# Heavy-chain and light-chain variants of an antibody against pantothenate synthetase

The target is a bacterial protein annotated as pantothenate synthetase, and the sequence used here may be a single domain of it.

Target sequence: MRMLLNIRIPNEPFNALVRDGTAGQVVGQILEEIKPEAVYFTEQNGRRGAVLVVDIDSASSIPALAEPWFLKFNADCEVRIAMLPEDLMKAGLDKLGAKWK

Starting antibody Fv: VH: QVQLVESGGGVVRPGRSLRLSCAASGFTFSSYEMNWVRQAPGKGLEWVAYIRAYSGEKYYRDSVKGRFTISRDDSKNTLYLQMNSLRTEDTAVYYCARSNYTPNEIRMRPDDKEVWGLGTTVTVSS VL: DIVMTQSPLSLSVTPGEPASISCRSSQSVSNSMGLSLVDWYLQKPGHSPQLLIYLAFLRDSGVPDRFSGSGSGTEYTLKISRVEAEDVGVYYCMQNLEESRTFGQGTKLEIK

Modelled complex:
Amino acid sequence: MRMLLNIRIPNEPFNALVRDGTAGQVVGQILEEIKPEAVYFTEQNGRRGAVLVVDIDSASSIPALAEPWFLKFNADCEVRIAMLPEDLMKAGLDKLGAKWK
Amino acid sequence: QVQLVESGGGVVRPGRSLRLSCAASGFTFSSYEMNWVRQAPGKGLEWVAYIRAYSGEKYYRDSVKGRFTISRDDSKNTLYLQMNSLRTEDTAVYYCARSNYTPNEIRMRPDDKEVWGLGTTVTVSS
Amino acid sequence: DIVMTQSPLSLSVTPGEPASISCRSSQSVSNSMGLSLVDWYLQKPGHSPQLLIYLAFLRDSGVPDRFSGSGSGTEYTLKISRVEAEDVGVYYCMQNLEESRTFGQGTKLEIK
């Protein structure tokens, strides 16, 4: 099941890690450990952030994906289900549309 | 399997033009940033140009600005390098490469690894 | 343009021994997220270049774990924990921070 992990990073302690030159190494270590399908660095409601695309087998996998961001950056993490076009096709929208006219 | 095949190299005199092509297969070409990198005989690597996916934003090394144009045709899965006003210092093997990341996007699946073609040789001599 | 300076330019190593290659940038190659936009390449004799390390630390898919990258600011290092015969070739660092990407001069690695 594909999910989006939306990460919003407060300025501290991140700024402290930038000033001492270790922020990039910490981010890299997290990415190497959790090995997301993809990472996008983007603004998240006025703060530094990232969106990670992850493929998980169960909800019990979510803490391992989020905890490094909580502990290292005091980040906010939001999880959203992501559908591929194939997932949407399997949902049978034409049948649902007929059923719920 | 992912493949990049360059073509269009040759021997030309200074001041002439060449158009290089890179035929891509085995992946969704339109979603990747693409690069031209060159290597003069016996010399190191030199990045020449890249073009972003979707936006098509283009970037060049200073020594080729105004002379070279990178472009892509997503419907034909083909990357191009138009080289005008060629100089002897443009003599090199030219490689096509598919990036696995940009500063804003990192792709970490095995199928998204960086891939290079075998190169095409451009010789500019009088 | 950011200049990338490699050291040494040539390296001769006994098989099974470690190797270390340095790369210095003329200015910082870290972005506002603290990521170091430095990549390492290997070009084996007669082959196209291949990416080894990106973002200073991350191994590209299929790269053996005997390769590792480190560094920050303007100083970056590629390490090979135990050199093998297949590691022969020329190693390049590259900065990917500016629009105009730049390679180092290369480091030739040979087996003694």

Residues are numbered sequentially along each chain, not by an antibody convention. All structures and outcomes here are computed predictions, with nothing measured.

The site pairs a strand with a neighboring helix. In heavy-chain CDR-H3, Asn104, Ile106 and Met108 form backbone hydrogen bonds with the target strand at Phe41, Val39 and Glu37, respectively. Light-chain CDR-L2 lies along the target helix from Gln25 to Glu32, while CDR-L1 touches both helix and strand.

Each variant is compared with the parent sequence, meaning the best design up to that point.

## Heavy-chain E105S + light-chain F57M

Combining heavy-chain E105S with light-chain F57M gives a predicted gain. In CDR-H3, serine gives up the glutamate's hydrogen bond to target Tyr40 but still rests against that residue. In CDR-L2, phenylalanine contacts only target Gln25, whereas the flexible methionine also reaches Gly28 and Gln29.

Elsewhere, light-chain Met33 picks up target Phe14, and heavy-chain Arg109 loses its salt bridge to target Glu37. Broader coverage of the helix may outweigh the lost polar contacts, though neither mutation is tested alone. Both enter the parent sequence.

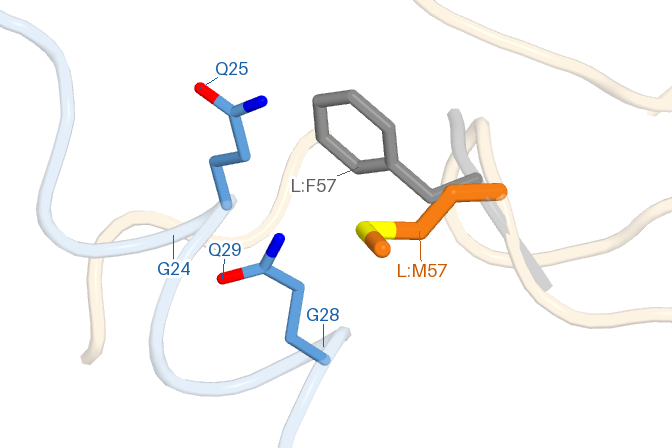
Light-chain F57M, with the old side chain in gray, the new one in orange, and target Gly24, Gln25, Gly28 and Gln29 in blue. Dashes in these pictures mark polar contacts in a single prediction; the text goes by what most predictions agree on, which may be fewer bonds.

## Heavy-chain S105E + light-chain S30V

With heavy-chain S105E and light-chain S30V, predicted affinity falls sharply. The glutamate regains its hydrogen bond to target Tyr40, and light-chain position 30, in CDR-L1, makes no lasting contact as either serine or valine. Further along that loop, Met33 loses target Phe14 and Leu35 loses target Gly24. A disturbed CDR-L1 could contribute, but the contacts do not show which mutation is responsible. Neither is kept.

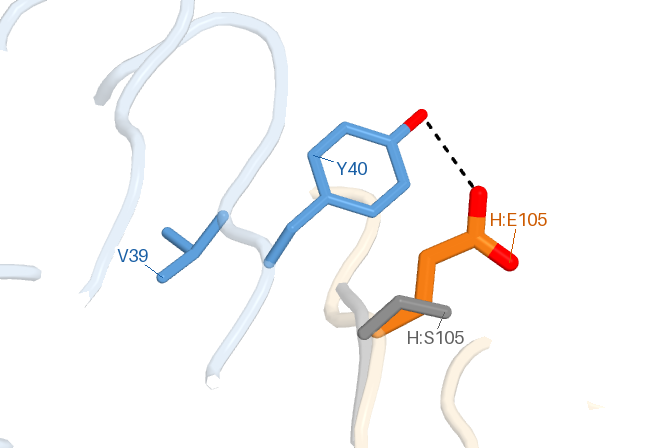
Heavy-chain S105E beside target Val39 and Tyr40.

## Heavy-chain N104Y

Heavy-chain N104Y underperforms in silico. Tyrosine makes the same backbone hydrogen bond to target Phe41 as asparagine, and the differences appear in the light chain. There, Ser72 gains contact with target Gly21, but Met33 leaves target Phe14 and Phe41, and Leu35 leaves target Gly24. In this background, the larger ring may indirectly unsettle CDR-L1. The parent sequence stands.

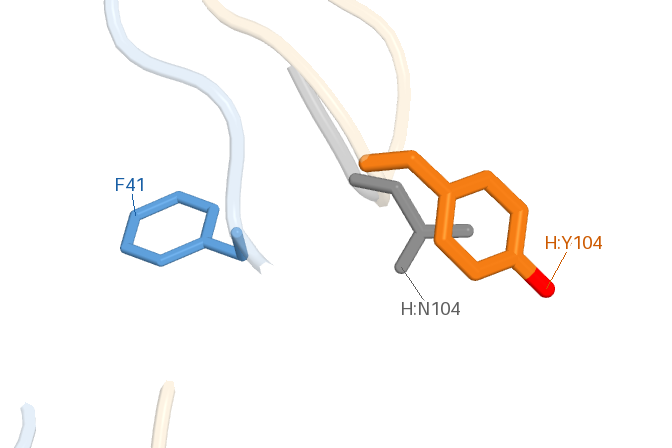
Heavy-chain N104Y next to target Phe41.

## Heavy-chain N104L + light-chain R59N

Heavy-chain N104L together with light-chain R59N is computed to be strongly unfavorable. The variant cannot be placed reliably on the target, so only the old contacts offer clues. Light-chain Arg59 forms a salt bridge with target Glu32, which a short, neutral asparagine cannot reproduce. Leucine could in principle keep the backbone bond from heavy-chain position 104 to target Phe41. The salt bridge is thus a plausible but unproven explanation, and both mutations are dropped.

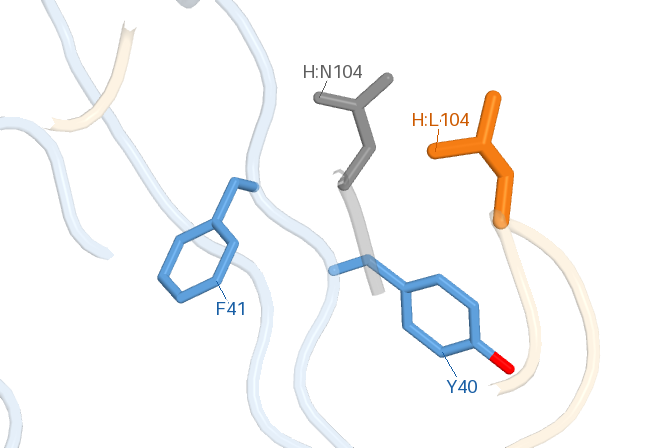
Heavy-chain N104L near target Tyr40 and Phe41, with the variant superimposed on the parent pose.

## Light-chain M57T

Light-chain M57T brings a large predicted loss. The parent methionine stretches across target Gln25, Gly28 and Gln29, while the variant yields no trustworthy complex. Threonine is short, polar and branched near the backbone, so it probably cannot cover the shallow helical surface around the glycine. Methionine stays.

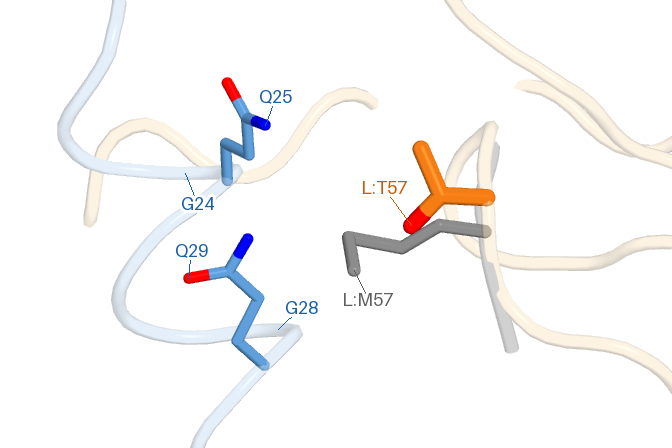
Light-chain M57T with target Gly24, Gln25, Gly28 and Gln29.

## Heavy-chain I106D + light-chain N31K

Predicted binding is reduced by heavy-chain I106D plus light-chain N31K. Heavy-chain Ile106 bonds to the backbone of target Val39 and packs against Val39 and Phe41, but aspartate only grazes this stretch. Light-chain Lys31 loses the asparagine's faint contact with target Phe41.

The antibody also shifts. Heavy-chain Asn104 loses its backbone bond to target Phe41, while heavy-chain Met108 gains one to target Val39. A charge on this hydrophobic patch would be costly to bury, which may explain the movement, although the lysine could contribute. The pair is not retained.

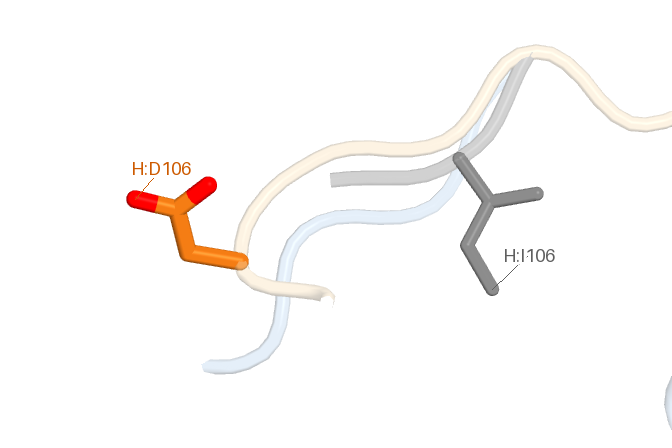
Heavy-chain I106D, with the parent antibody overlaid on the variant's pose.

## Heavy-chain N104D + S105E

Heavy-chain N104D + S105E leaves predicted binding essentially unchanged. Aspartate preserves the backbone bond to target Phe41, and glutamate adds a hydrogen bond to the existing contact with target Tyr40. An extra hydrogen bond need not help, since polar groups must shed water to form it. The result also shows that S105E, part of an earlier large loss, is tolerated in different company. The parent sequence remains as it is.

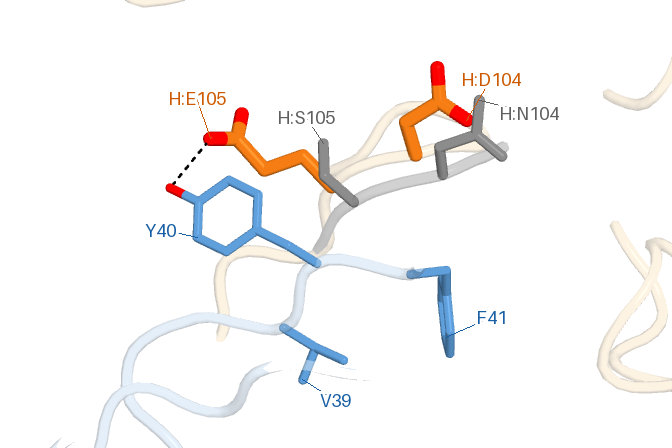
Heavy-chain N104D + S105E along target Val39, Tyr40 and Phe41.

## Heavy-chain S105T + light-chain G34L

The variant carrying heavy-chain S105T and light-chain G34L underperforms by a wide margin in silico. In the parent, heavy-chain Ser105 rests on target Tyr40, and light-chain Gly34 just brushes target Gly24. The variant has no dependable modelled arrangement. Leucine may be too bulky so close to the helix, or the branched threonine may strain CDR-H3. Both are set aside.

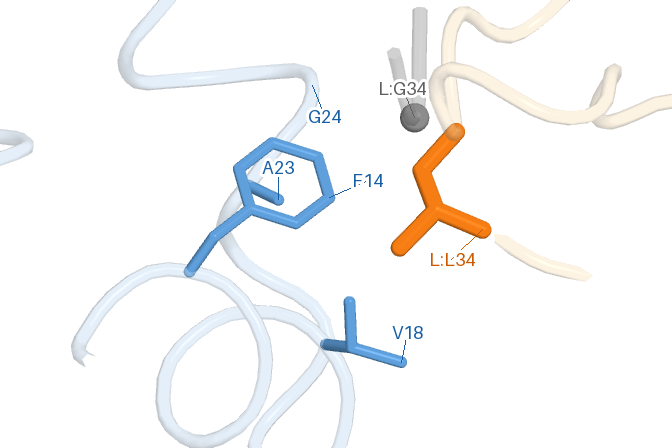
Light-chain G34L among target Phe14, Val18, Ala23 and Gly24.

## Heavy-chain S105M + light-chain G34A

With heavy-chain S105M and light-chain G34A, predicted affinity rises. Methionine keeps the contact with target Tyr40 and offers the ring a longer nonpolar partner. Alanine replaces the glycine's marginal contact with packing against target Phe14 and Ala23. Light-chain Met33 also reaches target Ile9, and light-chain framework residue Ser72 hydrogen-bonds to the backbone of target Gly21.

A methyl group may fill a space too small for leucine, though its contribution cannot be separated from the methionine's. Both mutations join the parent sequence.

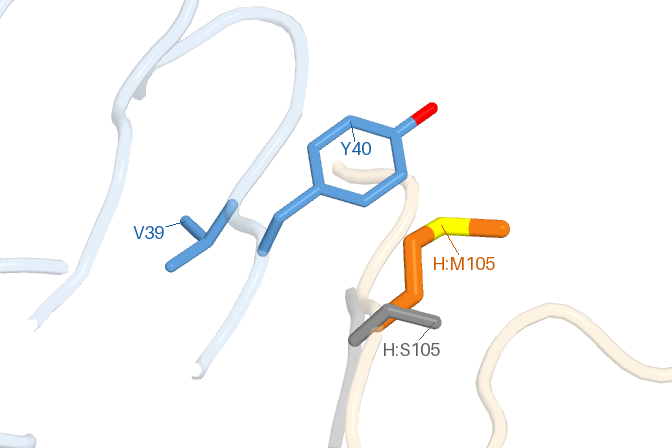
Heavy-chain S105M beside target Val39 and Tyr40.

## Light-chain M33W

Light-chain M33W is computed to be roughly neutral. Tryptophan retains the methionine's contacts with target Ile9, Phe41, Arg48 and Gly49 and adds Val27 and Ala50. Meanwhile, light-chain Ser72 loses its hydrogen bond to target Gly21. The pocket appears to accept a large ring, but the added packing may be offset by adjustments nearby. Methionine is retained.

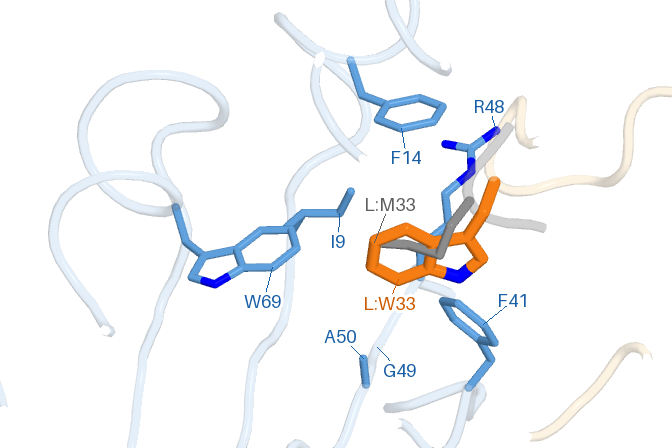
Light-chain M33W with surrounding target residues, including Ile9, Phe41, Arg48 and Ala50.

## Heavy-chain P103L

Heavy-chain P103L produces no clear predicted gain or loss. Proline and leucine alike make only glancing contact with target Phe41, which suggests that this CDR-H3 position lies at the margin of the interface. The parent sequence keeps proline.

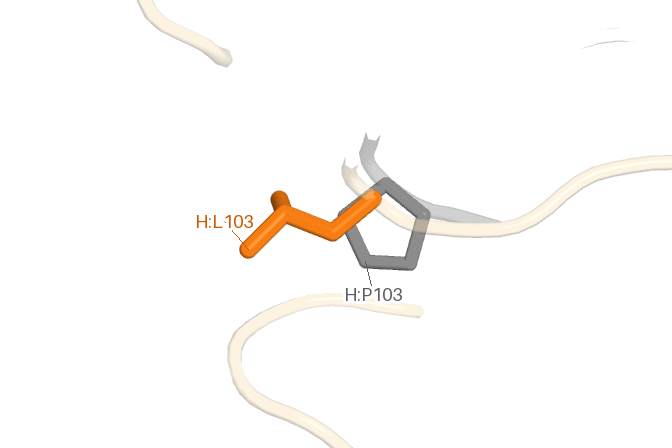
A close view of heavy-chain P103L.

## Light-chain M33F + A34G

Light-chain M33F + A34G results in a predicted loss. Phenylalanine keeps target Phe41 and Arg48 and adds Thr42, but gives up Ile9 and Gly49. Glycine forms a backbone bond with target Gly24 in place of the alanine's packing against Phe14 and Ala23. The bond from light-chain Ser72 to target Gly21 also disappears. Reduced hydrophobic contact by CDR-L1 is a reasonable explanation, with either mutation possibly responsible. Neither is carried forward.

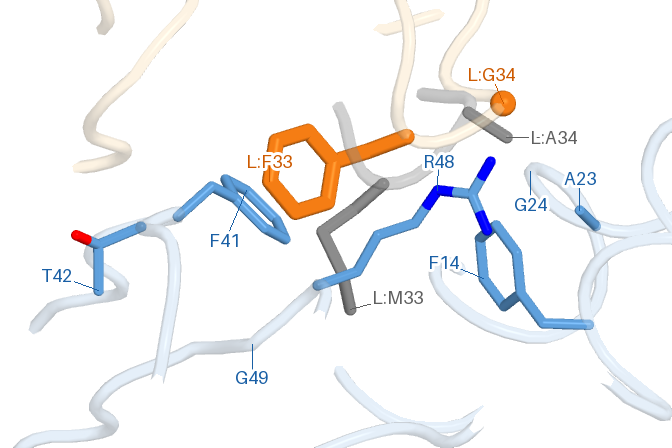
Light-chain M33F + A34G with target residues including Phe14, Ala23, Gly24, Phe41 and Arg48.

## Heavy-chain R109K + light-chain L35K

Predicted binding is greatly reduced when heavy-chain R109K accompanies light-chain L35K. In the parent, heavy-chain Arg109 lies against target Glu37, near the like charge of target Arg2, and light-chain Leu35 contacts target Val27 and Phe41. The variant's placement is too uncertain to interpret. R109K preserves charge, whereas L35K brings a charge to a hydrophobic surface, making it the likelier cause on chemical grounds. Both are discarded.

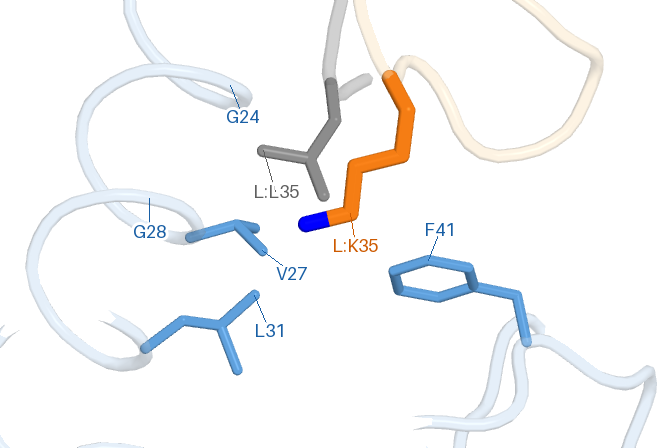
Light-chain L35K, superimposed on the parent pose, with target Gly24, Val27, Gly28, Leu31 and Phe41.

## Heavy-chain M108N + light-chain S32K

Heavy-chain M108N plus light-chain S32K gives a steep predicted loss. Heavy-chain Met108 packs against target Leu31 and Pro36 and bonds to the backbone of Glu37, while light-chain Ser32 skims target Phe14, Phe41 and Arg48. No reliable structure emerges for the variant. Asparagine may sacrifice nonpolar packing, and lysine may be repelled by target Arg48. The parent sequence is kept.

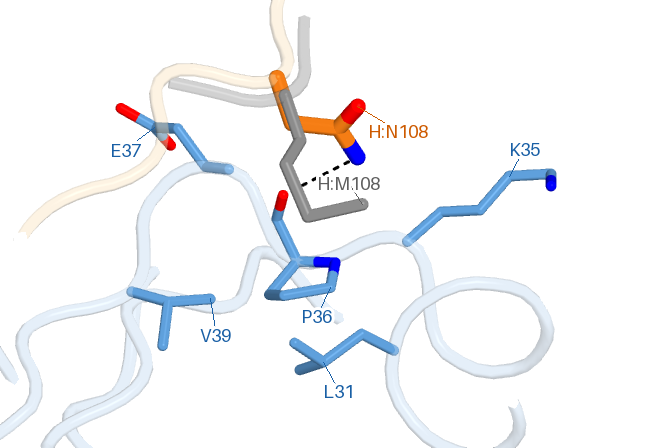
Heavy-chain M108N near target Leu31, Lys35, Pro36, Glu37 and Val39.

## Heavy-chain N104Y with Met105 and light-chain Ala34

Heavy-chain N104Y outperforms the current parent sequence in silico and is adopted. The backbone bond to target Phe41 persists and no new contact appears, so the contacts do not explain the gain.

The same mutation is unfavorable in the earlier parent, which has heavy-chain Ser105 and light-chain Gly34. This time CDR-L1 loses no contacts, perhaps because the newer residues hold it more steadily. A mutation's predicted effect can reverse when its background changes.

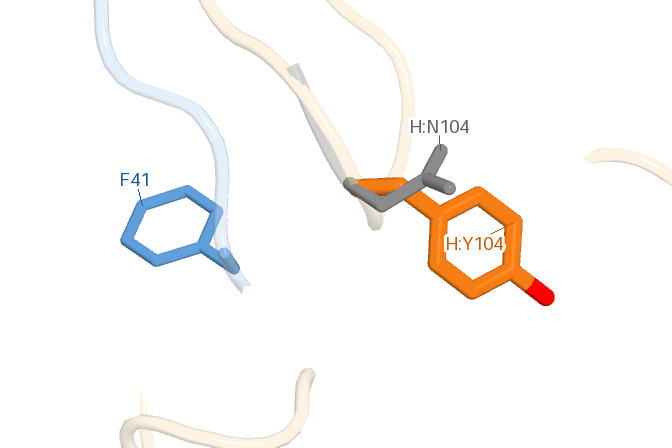
Heavy-chain N104Y alongside target Phe41.

## The resulting design

This last variant is the best overall. It differs from the start by heavy-chain N104Y + E105M and light-chain G34A + F57M. Its predicted binding is greatly improved over the start, and its interface is modelled with moderate confidence.

Final sequence: VH: QVQLVESGGGVVRPGRSLRLSCAASGFTFSSYEMNWVRQAPGKGLEWVAYIRAYSGEKYYRDSVKGRFTISRDDSKNTLYLQMNSLRTEDTAVYYCARSNYTPYMIRMRPDDKEVWGLGTTVTVSS VL: DIVMTQSPLSLSVTPGEPASISCRSSQSVSNSMALSLVDWYLQKPGHSPQLLIYLAMLRDSGVPDRFSGSGSGTEYTLKISRVEAEDVGVYYCMQNLEESRTFGQGTKLEIK

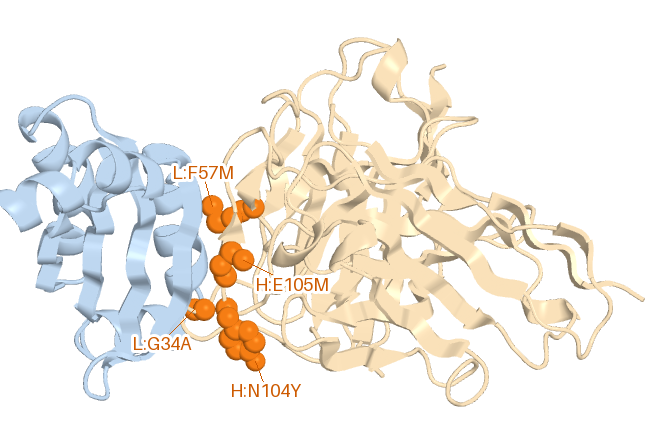
The whole final complex, with the target in pale blue, the antibody in pale orange and the side chains that differ from the start as orange spheres.

## What this target wants from a binder

Along the strand, the predictions favor CDR-H3 backbone bonds from heavy-chain positions 104, 106 and 108 to target Phe41, Val39 and Glu37. The best design supports these with nonpolar heavy-chain side chains: Met105 on target Tyr40, Ile106 on target Phe41 and Met108 on target Pro36. Heavy-chain Tyr104 is favored only in the background containing heavy-chain Met105 and light-chain Ala34.

Between strand and helix, the predictions favor a hydrophobic light-chain CDR-L1, with methionine or tryptophan at 33, a small alanine at 34 and leucine at 35. Along the helix, they favor the long, flexible light-chain Met57, with light-chain Leu58 against target Gly28 and Glu32 and light-chain Arg59 paired with target Glu32.

The clearest substitution to avoid is threonine at light-chain 57. Paired mutations also argue, less directly, against a charge at heavy-chain 106 or light-chain 35, a short polar residue at heavy-chain 108, bulk at light-chain 34 and removal of the positive charge at light-chain 59.